# Design review: a minibinder against a bacterial DUF5069 domain-containing protein

Target sequence: MINYHAPDLTQHPPRSPRVRLGGFAHLPRLIDKARATLAGTNGDYHYDCAMDAHFWSFTGLEAAAFLAEVKTGKCDYDLLTYVLANLQPRRAPSEIAAWSVWLENRPPLAAEGRAYFNQIHTAIGPRREDIGSWVDLLDLEDFVTFGGKS

Starting binder, 67 residues: GVIERARELFADPDLSPSEVAAEYWELLAEAKDDPELAARLKEEYKRYQDEQDRAKYGPNGPMFRWR

Predicted starting complex, target first:
């Protein structure tokens, strides 16, 4: 079995939530965080965070079970195969694509969420007028955290 | 037991939050067939994470645990 090198998330961000695997946005990022968590190199990134919860809700998978699969040394493709085999409910490729578009474009909707979103946006890049979704904000935060200038 | 090991883990001043996280997931795996124990472990870990996030980011620290 091929073991993939765990990323050191104290030195660079995980893959963007916009990177897709098998049509699933966020799945490559989730895998990076899982591998880093197992290796103790996750830094300030949290496996089973609020963003990951959207993936669990859509797929019916559980965080601990997915982590156990990552621990076996599965590559990205084999992890995708596991996800597809264990979807509950089953999902057509078009449903996966639609979910990914939804995830990428989720805005802050509640007043508390909007206030929190704006606080972060102001702190890291208020001139970036193209930041409208949580995924936009996460990409910007990753960039700035590792020395990027907004 | 598992709870005692978790408490020792969360109280260890020589372990980084990442090292604690790695061990926590091992402990949770040991409790997979005991839902009450697993739930208790999750509550203990959340309390640990909240404390660490508050220490690093202030009173609103746990809100940053979204990434």
């Amino acid at each position: 079995m091929i073991n993939y090198h765990a990323p050191d998330l104290t030195q660079h961000p995980p893959r963007s939530p916009r990177v897709r695997l098998g049509g699933f946005a966020h799945l490559p990022r989730l895998i990076d965080k899982a591998r880093a968590t197992l290796a103790g190199t996750n830094g300030d990134y949290h496996y089973d965070c609020a963003m990951d919860a959207h993936f669990w809700s859509f797929t019916g998978l559980e965080a601990a079970a997915f982590l156990a699969e990552v621990k076996t040394g599965k590559c990205d493709y084999d992890l995708l195969t596991y996800v597809l085999a264990n979807l509950q409910p089953r999902r057509a490729p078009s449903e996966i694509a639609a979910w990914s578009v939804w995830l990428e474009n989720r805005p802050p909707l509640a007043a508390e969420g909007r206030a929190y979103f704006n606080q972060i946006h102001t702190a890291i890049g208020p001139r970036r007028e193209d930041i409208g979704s949580w995924v936009d904000l996460l990409d910007l935060e990753d960039f700035v955290t590792f020395g990027g200038k907004s | 037991g598992v709870i005692e090991r978790a408490r020792e883990l969360f109280a260890d001043p020589d372990l980084s939050p990442s090292e604690v996280a790695a061990e926590y997931w091992e402990l949770l795996a040991e409790a997979k067939d005991d839902p009450e124990l697993a739930a208790r472990l999750k509550e203990e870990y959340k309390r640990y994470q909240d404390e660490q996030d508050r220490a690093k980011y202030g009173p609103n620290g746990p809100m940053f645990r979204w990434r």

The site on this DUF5069 protein spans several helices and a loop running from Gly40 to Cys49. The binder's second helix meets that loop and the target helix bearing Ala64 and Lys71, while its third helix reaches target Asp44. Its C-terminal tail lies against a mixed nonpolar and charged surface that includes target Tyr116, Trp134, Leu138 and Glu141.

All structures here are predicted, and each outcome rests on a computed interface score rather than a measurement. Every step mutates the baseline, the best binder so far.

## 1. Trp25 to Glu, Trp66 to Phe, Arg67 to Asn

Binder Trp25 rests on a target patch around Tyr47 and Leu67, Trp66 lies against target Trp134 and Leu138, and Arg67 forms a salt bridge with target Glu141. The variant is far inferior by the score. It cannot be placed reliably; putting a charge on the largely nonpolar patch, beside target Asp48, is one possible cause.

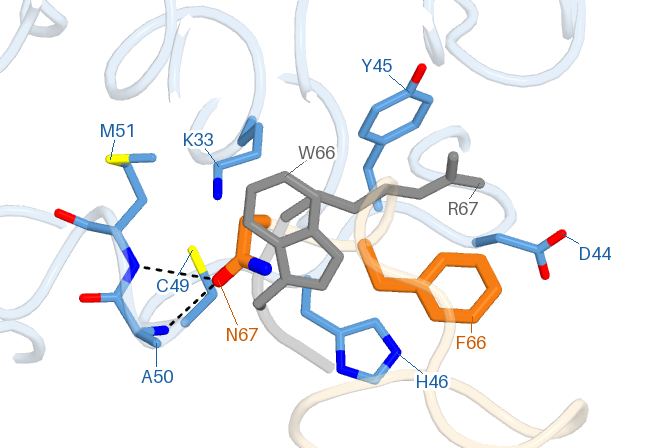
Arg67 to Asn and Trp66 to Phe near target Lys33, Tyr45 and Met51, with old side chains gray, new ones orange and target residues blue. Only one of the repeated predictions is pictured each time, with dashes for its possible hydrogen bonds; the discussion ignores those that don't recur across predictions.

## 2. Phe64 to Ala

In the binder's tail, Phe64 touches target Ile120, and its backbone hydrogen-bonds to target Tyr116. By the score, alanine is inferior. It only grazes the target, and binder Met63 also loses its hold on target Tyr116, suggesting that the ring helps position the tail.

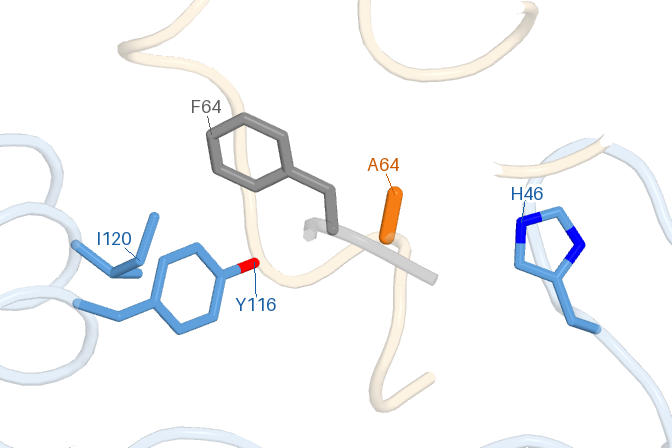
Phe64 to Ala beside target His46, Tyr116 and Ile120.

## 3. Ser18 to Tyr

Ser18, in the binder's second helix, sits against target Gly40 and hydrogen-bonds to target Asn42 and the Gly43 backbone. This single mutation proves far inferior. No dependable binding arrangement emerges, probably because a bulky ring cannot fit so close to the loop.

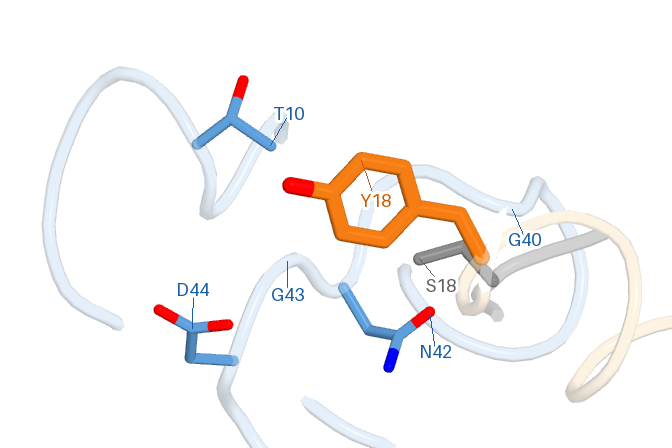
Ser18 to Tyr beside target Gly40, Asn42 and Gly43.

## 4. Trp25 to Phe, Asp53 to Gln, Trp66 to Ile

Binder Trp25 covers the target's Tyr47 patch, Asp53 brushes target His46, and Trp66 contacts target Trp134, Leu137, Leu138 and Glu141. The combination is far superior by the score and becomes the baseline.

Phe25 keeps the same partners, Gln53 stays marginal, and Ile66 settles against target Trp134 and Leu138. Binder Tyr57 and Phe64 now press on target Asp44. Smaller hydrophobic side chains may let the binder seat better, though no single mutation can be credited.

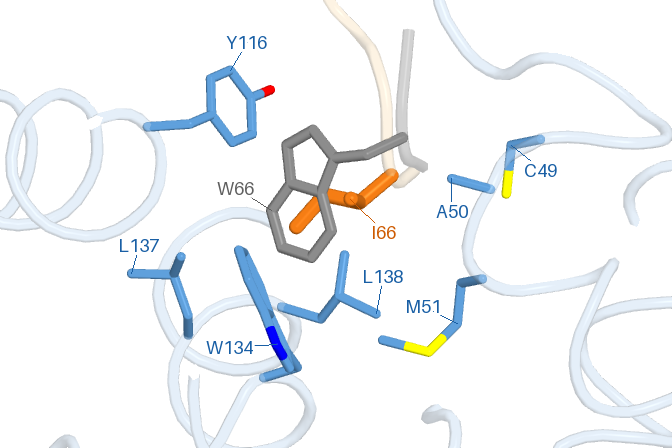
Trp66 to Ile among target Met51, Trp134, Leu137 and Leu138.

## 5. Leu37 to Ala

Leu37, in the binder's third helix, has no lasting contact with the target. The score rates the variant superior, so Ala37 is carried forward. Alanine makes no steady contact either, leaving the gain unexplained by the interface.

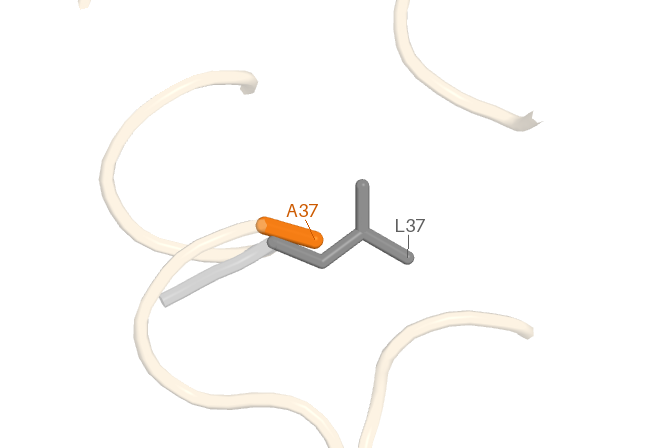
Leu37 to Ala, with no target residue close enough to draw.

## 6. Arg7 to Leu

Arg7 lies in the binder's first helix, off the interface. The score is essentially unchanged, and the baseline stands. Leucine is also out of reach, which probably explains why losing the charge matters little.

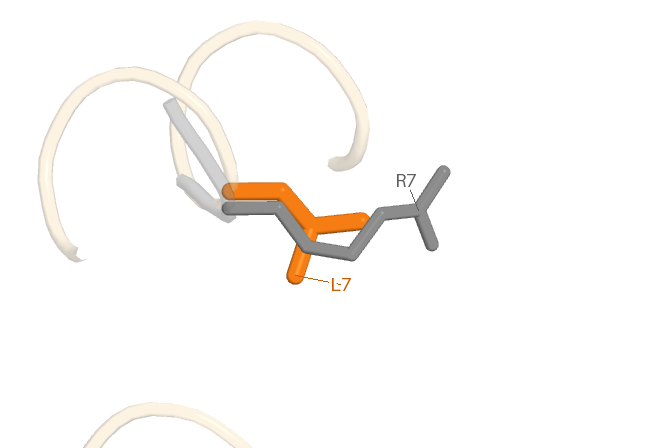
Arg7 to Leu, with no target residue nearby.

## 7. Lys56 to Leu, Tyr57 to Met, Phe64 to Val

These binder residues converge on target Asp44: Lys56 through a salt bridge, Tyr57 through a hydrogen bond, and Phe64 through packing. The result is far inferior. The complex becomes uncertain, plausibly because none of the new side chains can offer the carboxylate a positive charge or a hydrogen bond.

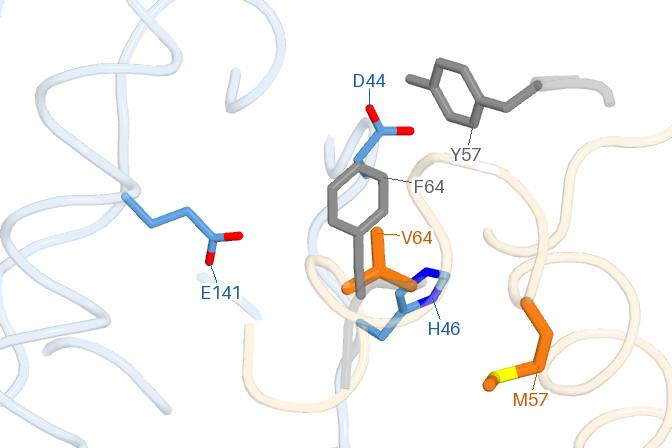
Phe64 to Val and Tyr57 to Met near target Asp44, His46 and Glu141.

## 8. Met63 to Leu, Arg65 to Asn, Arg67 to Leu

The backbones of binder Met63, Arg65 and Arg67 hydrogen-bond to target Tyr116, Ala50 and Lys33, respectively, and Arg67 pairs with target Glu141. The altered tail scores as far inferior.

The binder shifts: Leu63 meets target Tyr116 and Leu137, Asn65 bonds to the target loop, and Leu67 takes over target Trp134 and Leu138 from binder Ile66. These contacts apparently fail to replace the original anchoring.

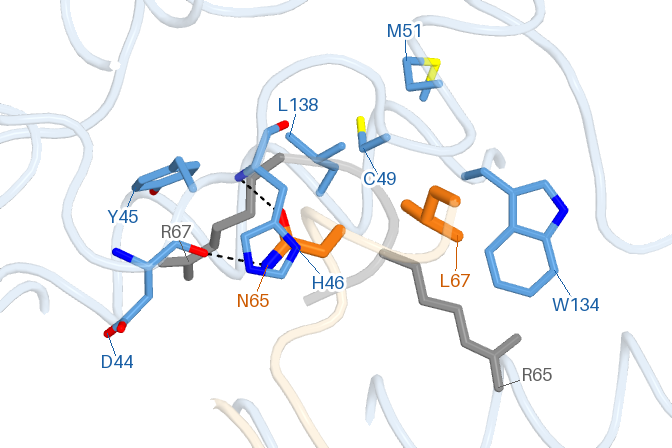
Arg67 to Leu and Arg65 to Asn near target His46, Trp134 and Leu138, with the baseline superimposed on the variant.

## 9. Glu8 to Ala

Binder Glu8, in the first helix, has no regular target partner. Alanine scores about level with the baseline and is not kept. It gains no partner, consistent with this position lying outside the interface.

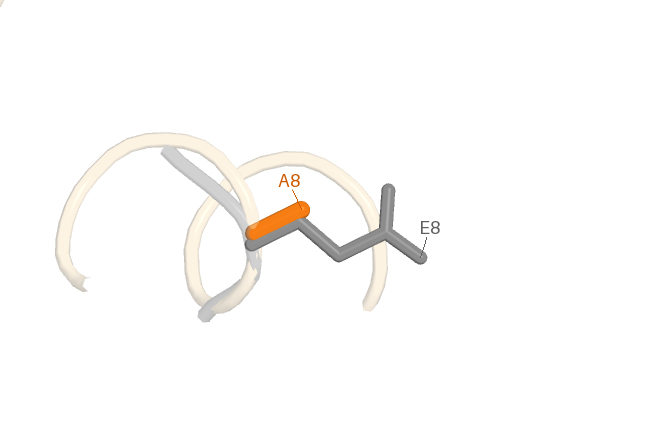
Glu8 to Ala, with no target residue in view.

## 10. Ala29 to Pro, Gln49 to Ser, Arg67 to Phe

Binder Ala29 and Gln49 skim target Ala64 and His46, respectively, while Arg67 engages target Tyr45, Glu141 and Thr145. By the score, this design is far inferior. Its placement is unresolved. Proline may distort the second helix, and phenylalanine cannot form the salt bridge; either could contribute.

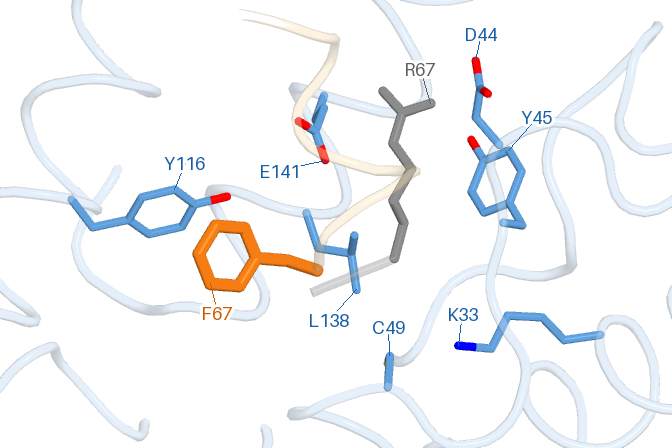
Arg67 to Phe, overlaid on the baseline complex near target Lys33, Tyr45 and Glu141.

## 11. Asp12 to Asn, Phe25 to Trp, Ile66 to Trp

Binder Asp12 sits in a loop off the interface, Phe25 covers the target's Tyr47 patch, and Ile66 contacts target Met51, Trp134 and Leu138. The variant comes out far inferior.

Asn12 remains unengaged, Trp25 adds target Ala63, and Trp66 reaches target Ala50, Arg106 and Tyr116 while leaving Leu138. Together with step 4, this suggests that fit matters more than bulk at one or both hydrophobic positions.

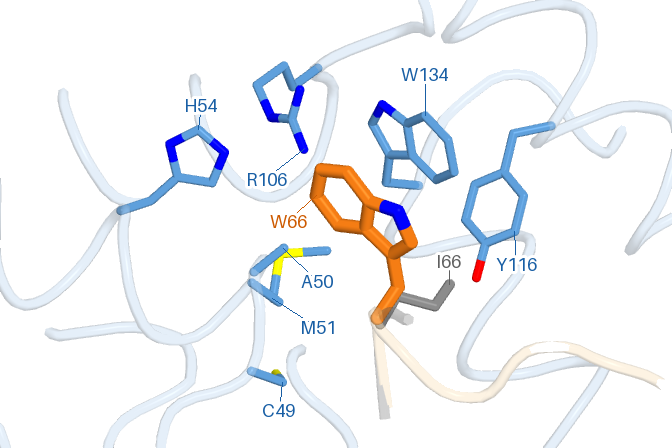
Ile66 to Trp among target Met51, Arg106, Tyr116 and Trp134.

## 12. Ala29 to Leu, Arg65 to Met, Arg67 to Tyr

Binder Ala29 lies just by target Ala64, Arg65 leans on target Tyr116, and Arg67 pairs with target Glu141. The score marks this set inferior. Leu29 gains packing against target Ala64 and Ala65, but Met65 makes only glancing contact. Tyr67 keeps the backbone bond to target Lys33 without the salt bridge, so losses in the tail probably dominate.

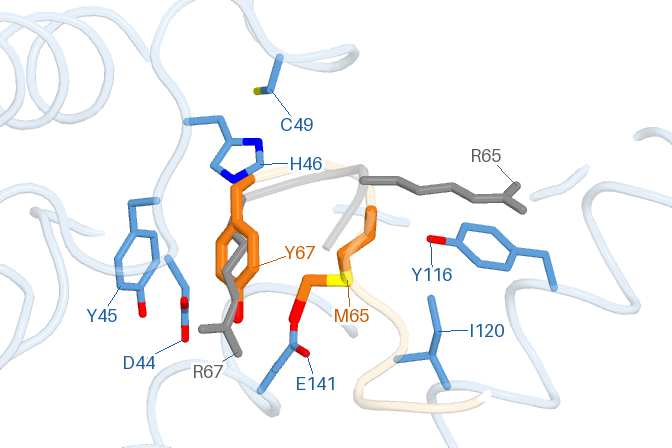
Arg67 to Tyr and Arg65 to Met near target Tyr45, Tyr116 and Glu141.

## 13. Phe25 to Leu, Ala29 to Tyr, Arg65 to Glu

Binder Phe25 and, more faintly, Ala29 touch target Ala64, while Arg65 meets target Ala50 and Tyr116. The outcome is far inferior, with no trustworthy complex. Losing the ring at position 25 or reversing a charge in the tail might be responsible, but the effects cannot be separated.

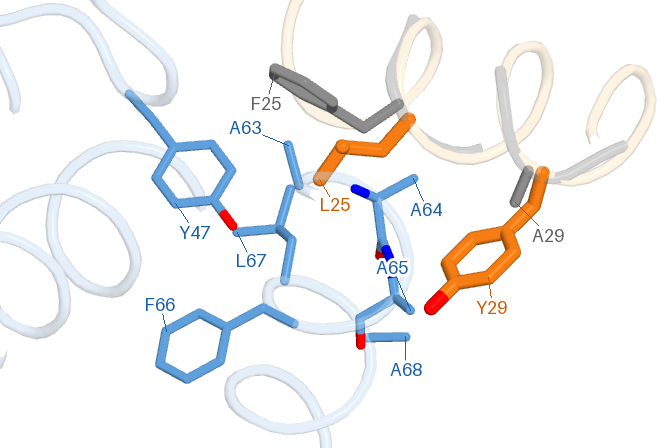
Phe25 to Leu and Ala29 to Tyr, overlaid on the baseline complex near target Tyr47, Ala64 and Leu67.

## 14. Ala29 to Phe

Binder Ala29 scarcely reaches target Ala64. Phenylalanine is comparable by the score and is not adopted. Its ring spreads over target Ala64, Ala65 and Ala68, so extra packing at this edge seems to add little.

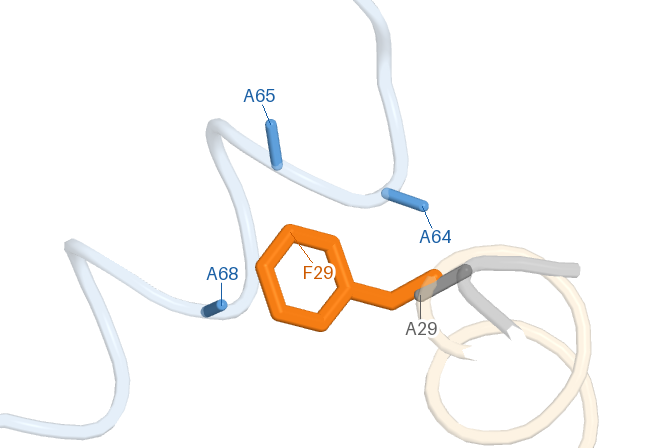
Ala29 to Phe beside target Ala64, Ala65 and Ala68.

## 15. Ser18 to Asp, Phe25 to Trp, Ile66 to Leu

Binder Ser18 hydrogen-bonds to target Asn42, while Phe25 and Ile66 occupy the target's Tyr47 and Trp134 patches. Against the baseline, the variant is far inferior. Its contacts cannot be read with confidence. Aspartate may suit the close approach to the loop poorly, although both hydrophobic mutations could also interfere.

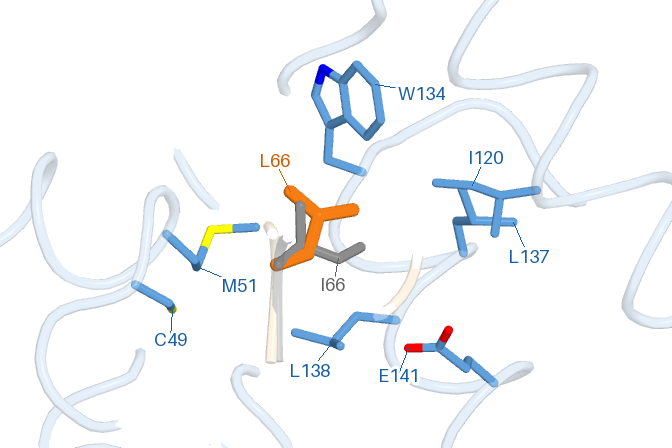
Ile66 to Leu near target Met51, Trp134 and Leu138.

## 16. Phe25 to Thr, Met63 to Trp, Arg65 to Ile

Binder Phe25 lies against target Tyr47 and Leu67, and both Met63 and Arg65 engage target Tyr116. These mutations yield a far inferior score and no convincing placement. Threonine may underfill the patch, while tryptophan and branched isoleucine may disturb the tail's backbone bonds.

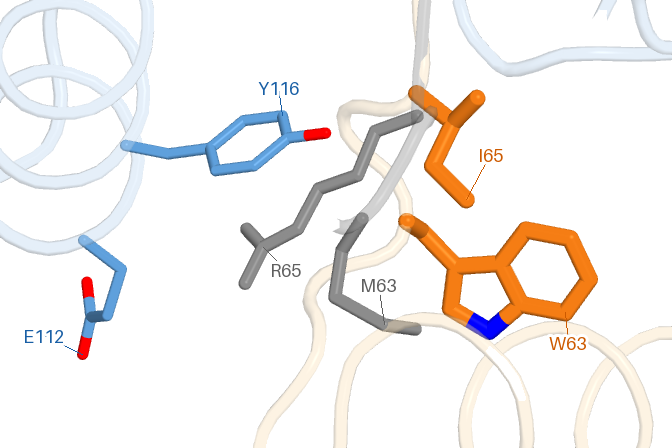
Arg65 to Ile and Met63 to Trp near target Glu112 and Tyr116.

## 17. Arg65 to Lys

Binder Arg65 forms a backbone-to-backbone hydrogen bond with target Ala50 and rests on target Tyr116. The score hardly moves, and arginine stays. Lysine preserves both interactions and adds a backbone bond to Tyr116, suggesting that either long, positive side chain serves.

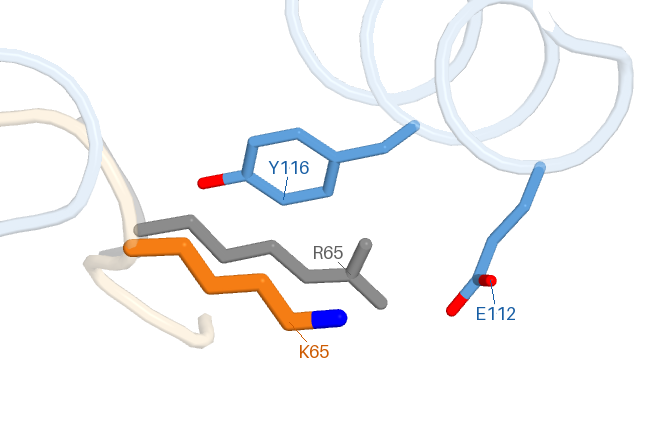
Arg65 to Lys beside target Glu112 and Tyr116.

## 18. Arg67 to Tyr

Binder Arg67 lies against target Tyr45, pairs with Glu141, and hydrogen-bonds to Thr145 and, through its backbone, Lys33. Tyrosine is far inferior by the score.

The binder shifts, with Tyr67 moving onto target Trp134 and Leu138 and Ile66 losing target Met51 and Leu138. Arginine's polar contacts likely keep the tail in register. The milder loss in step 12 suggests that the cost depends on accompanying mutations.

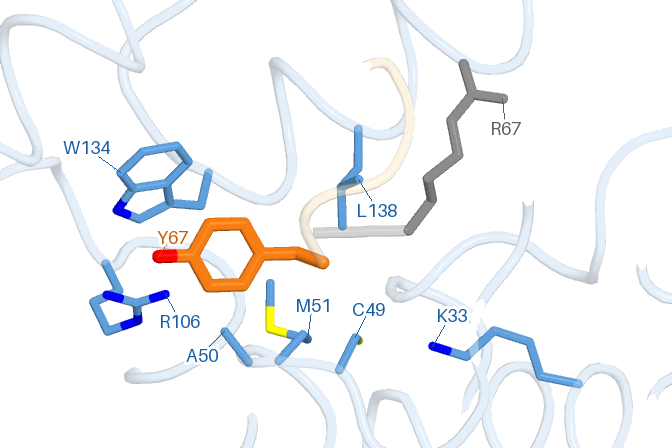
Arg67 to Tyr near target Lys33, Met51, Trp134 and Leu138.

## The best design and what the target favors

The best design by the score: GVIERARELFADPDLSPSEVAAEYFELLAEAKDDPEAAARLKEEYKRYQDEQQRAKYGPNGPMFRIR

It carries Trp25 to Phe, Asp53 to Gln and Trp66 to Ile from step 4, plus Leu37 to Ala from step 5. It is far superior to the start by the score, and its interface is confidently predicted.

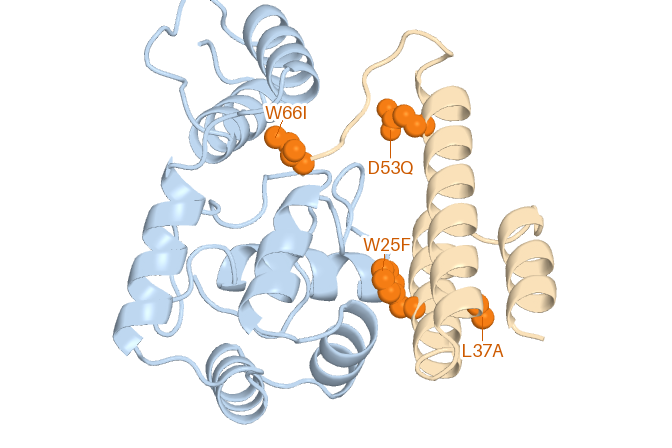
The whole final complex, with the target pale blue, the binder pale orange and side chains that differ from the start as orange spheres.

The predictions favor moderately sized hydrophobic anchors: binder Phe25 against target Tyr47 and Leu67, and binder Ile66 against target Met51, Trp134 and Leu138. Neither position is tested alone, so the evidence supports them as a pair.

Single mutations support a small polar serine at binder position 18 beside the target loop, phenylalanine over alanine at 64, and arginine at 67 facing target Glu141. Position 65 accepts arginine or lysine. Binder Lys56 and Tyr57 appear useful as polar partners for target Asp44, while the salt bridge from binder Glu26 to target Lys71 remains untested. Binder Ala37 is favored for reasons the contacts do not reveal.

The predictions argue against bulk at binder position 18, tryptophans at both 25 and 66, stripping target Asp44 of its partners, and uncharged replacements for binder Arg67. Added contact area, as at binder position 29, does not by itself improve predicted binding.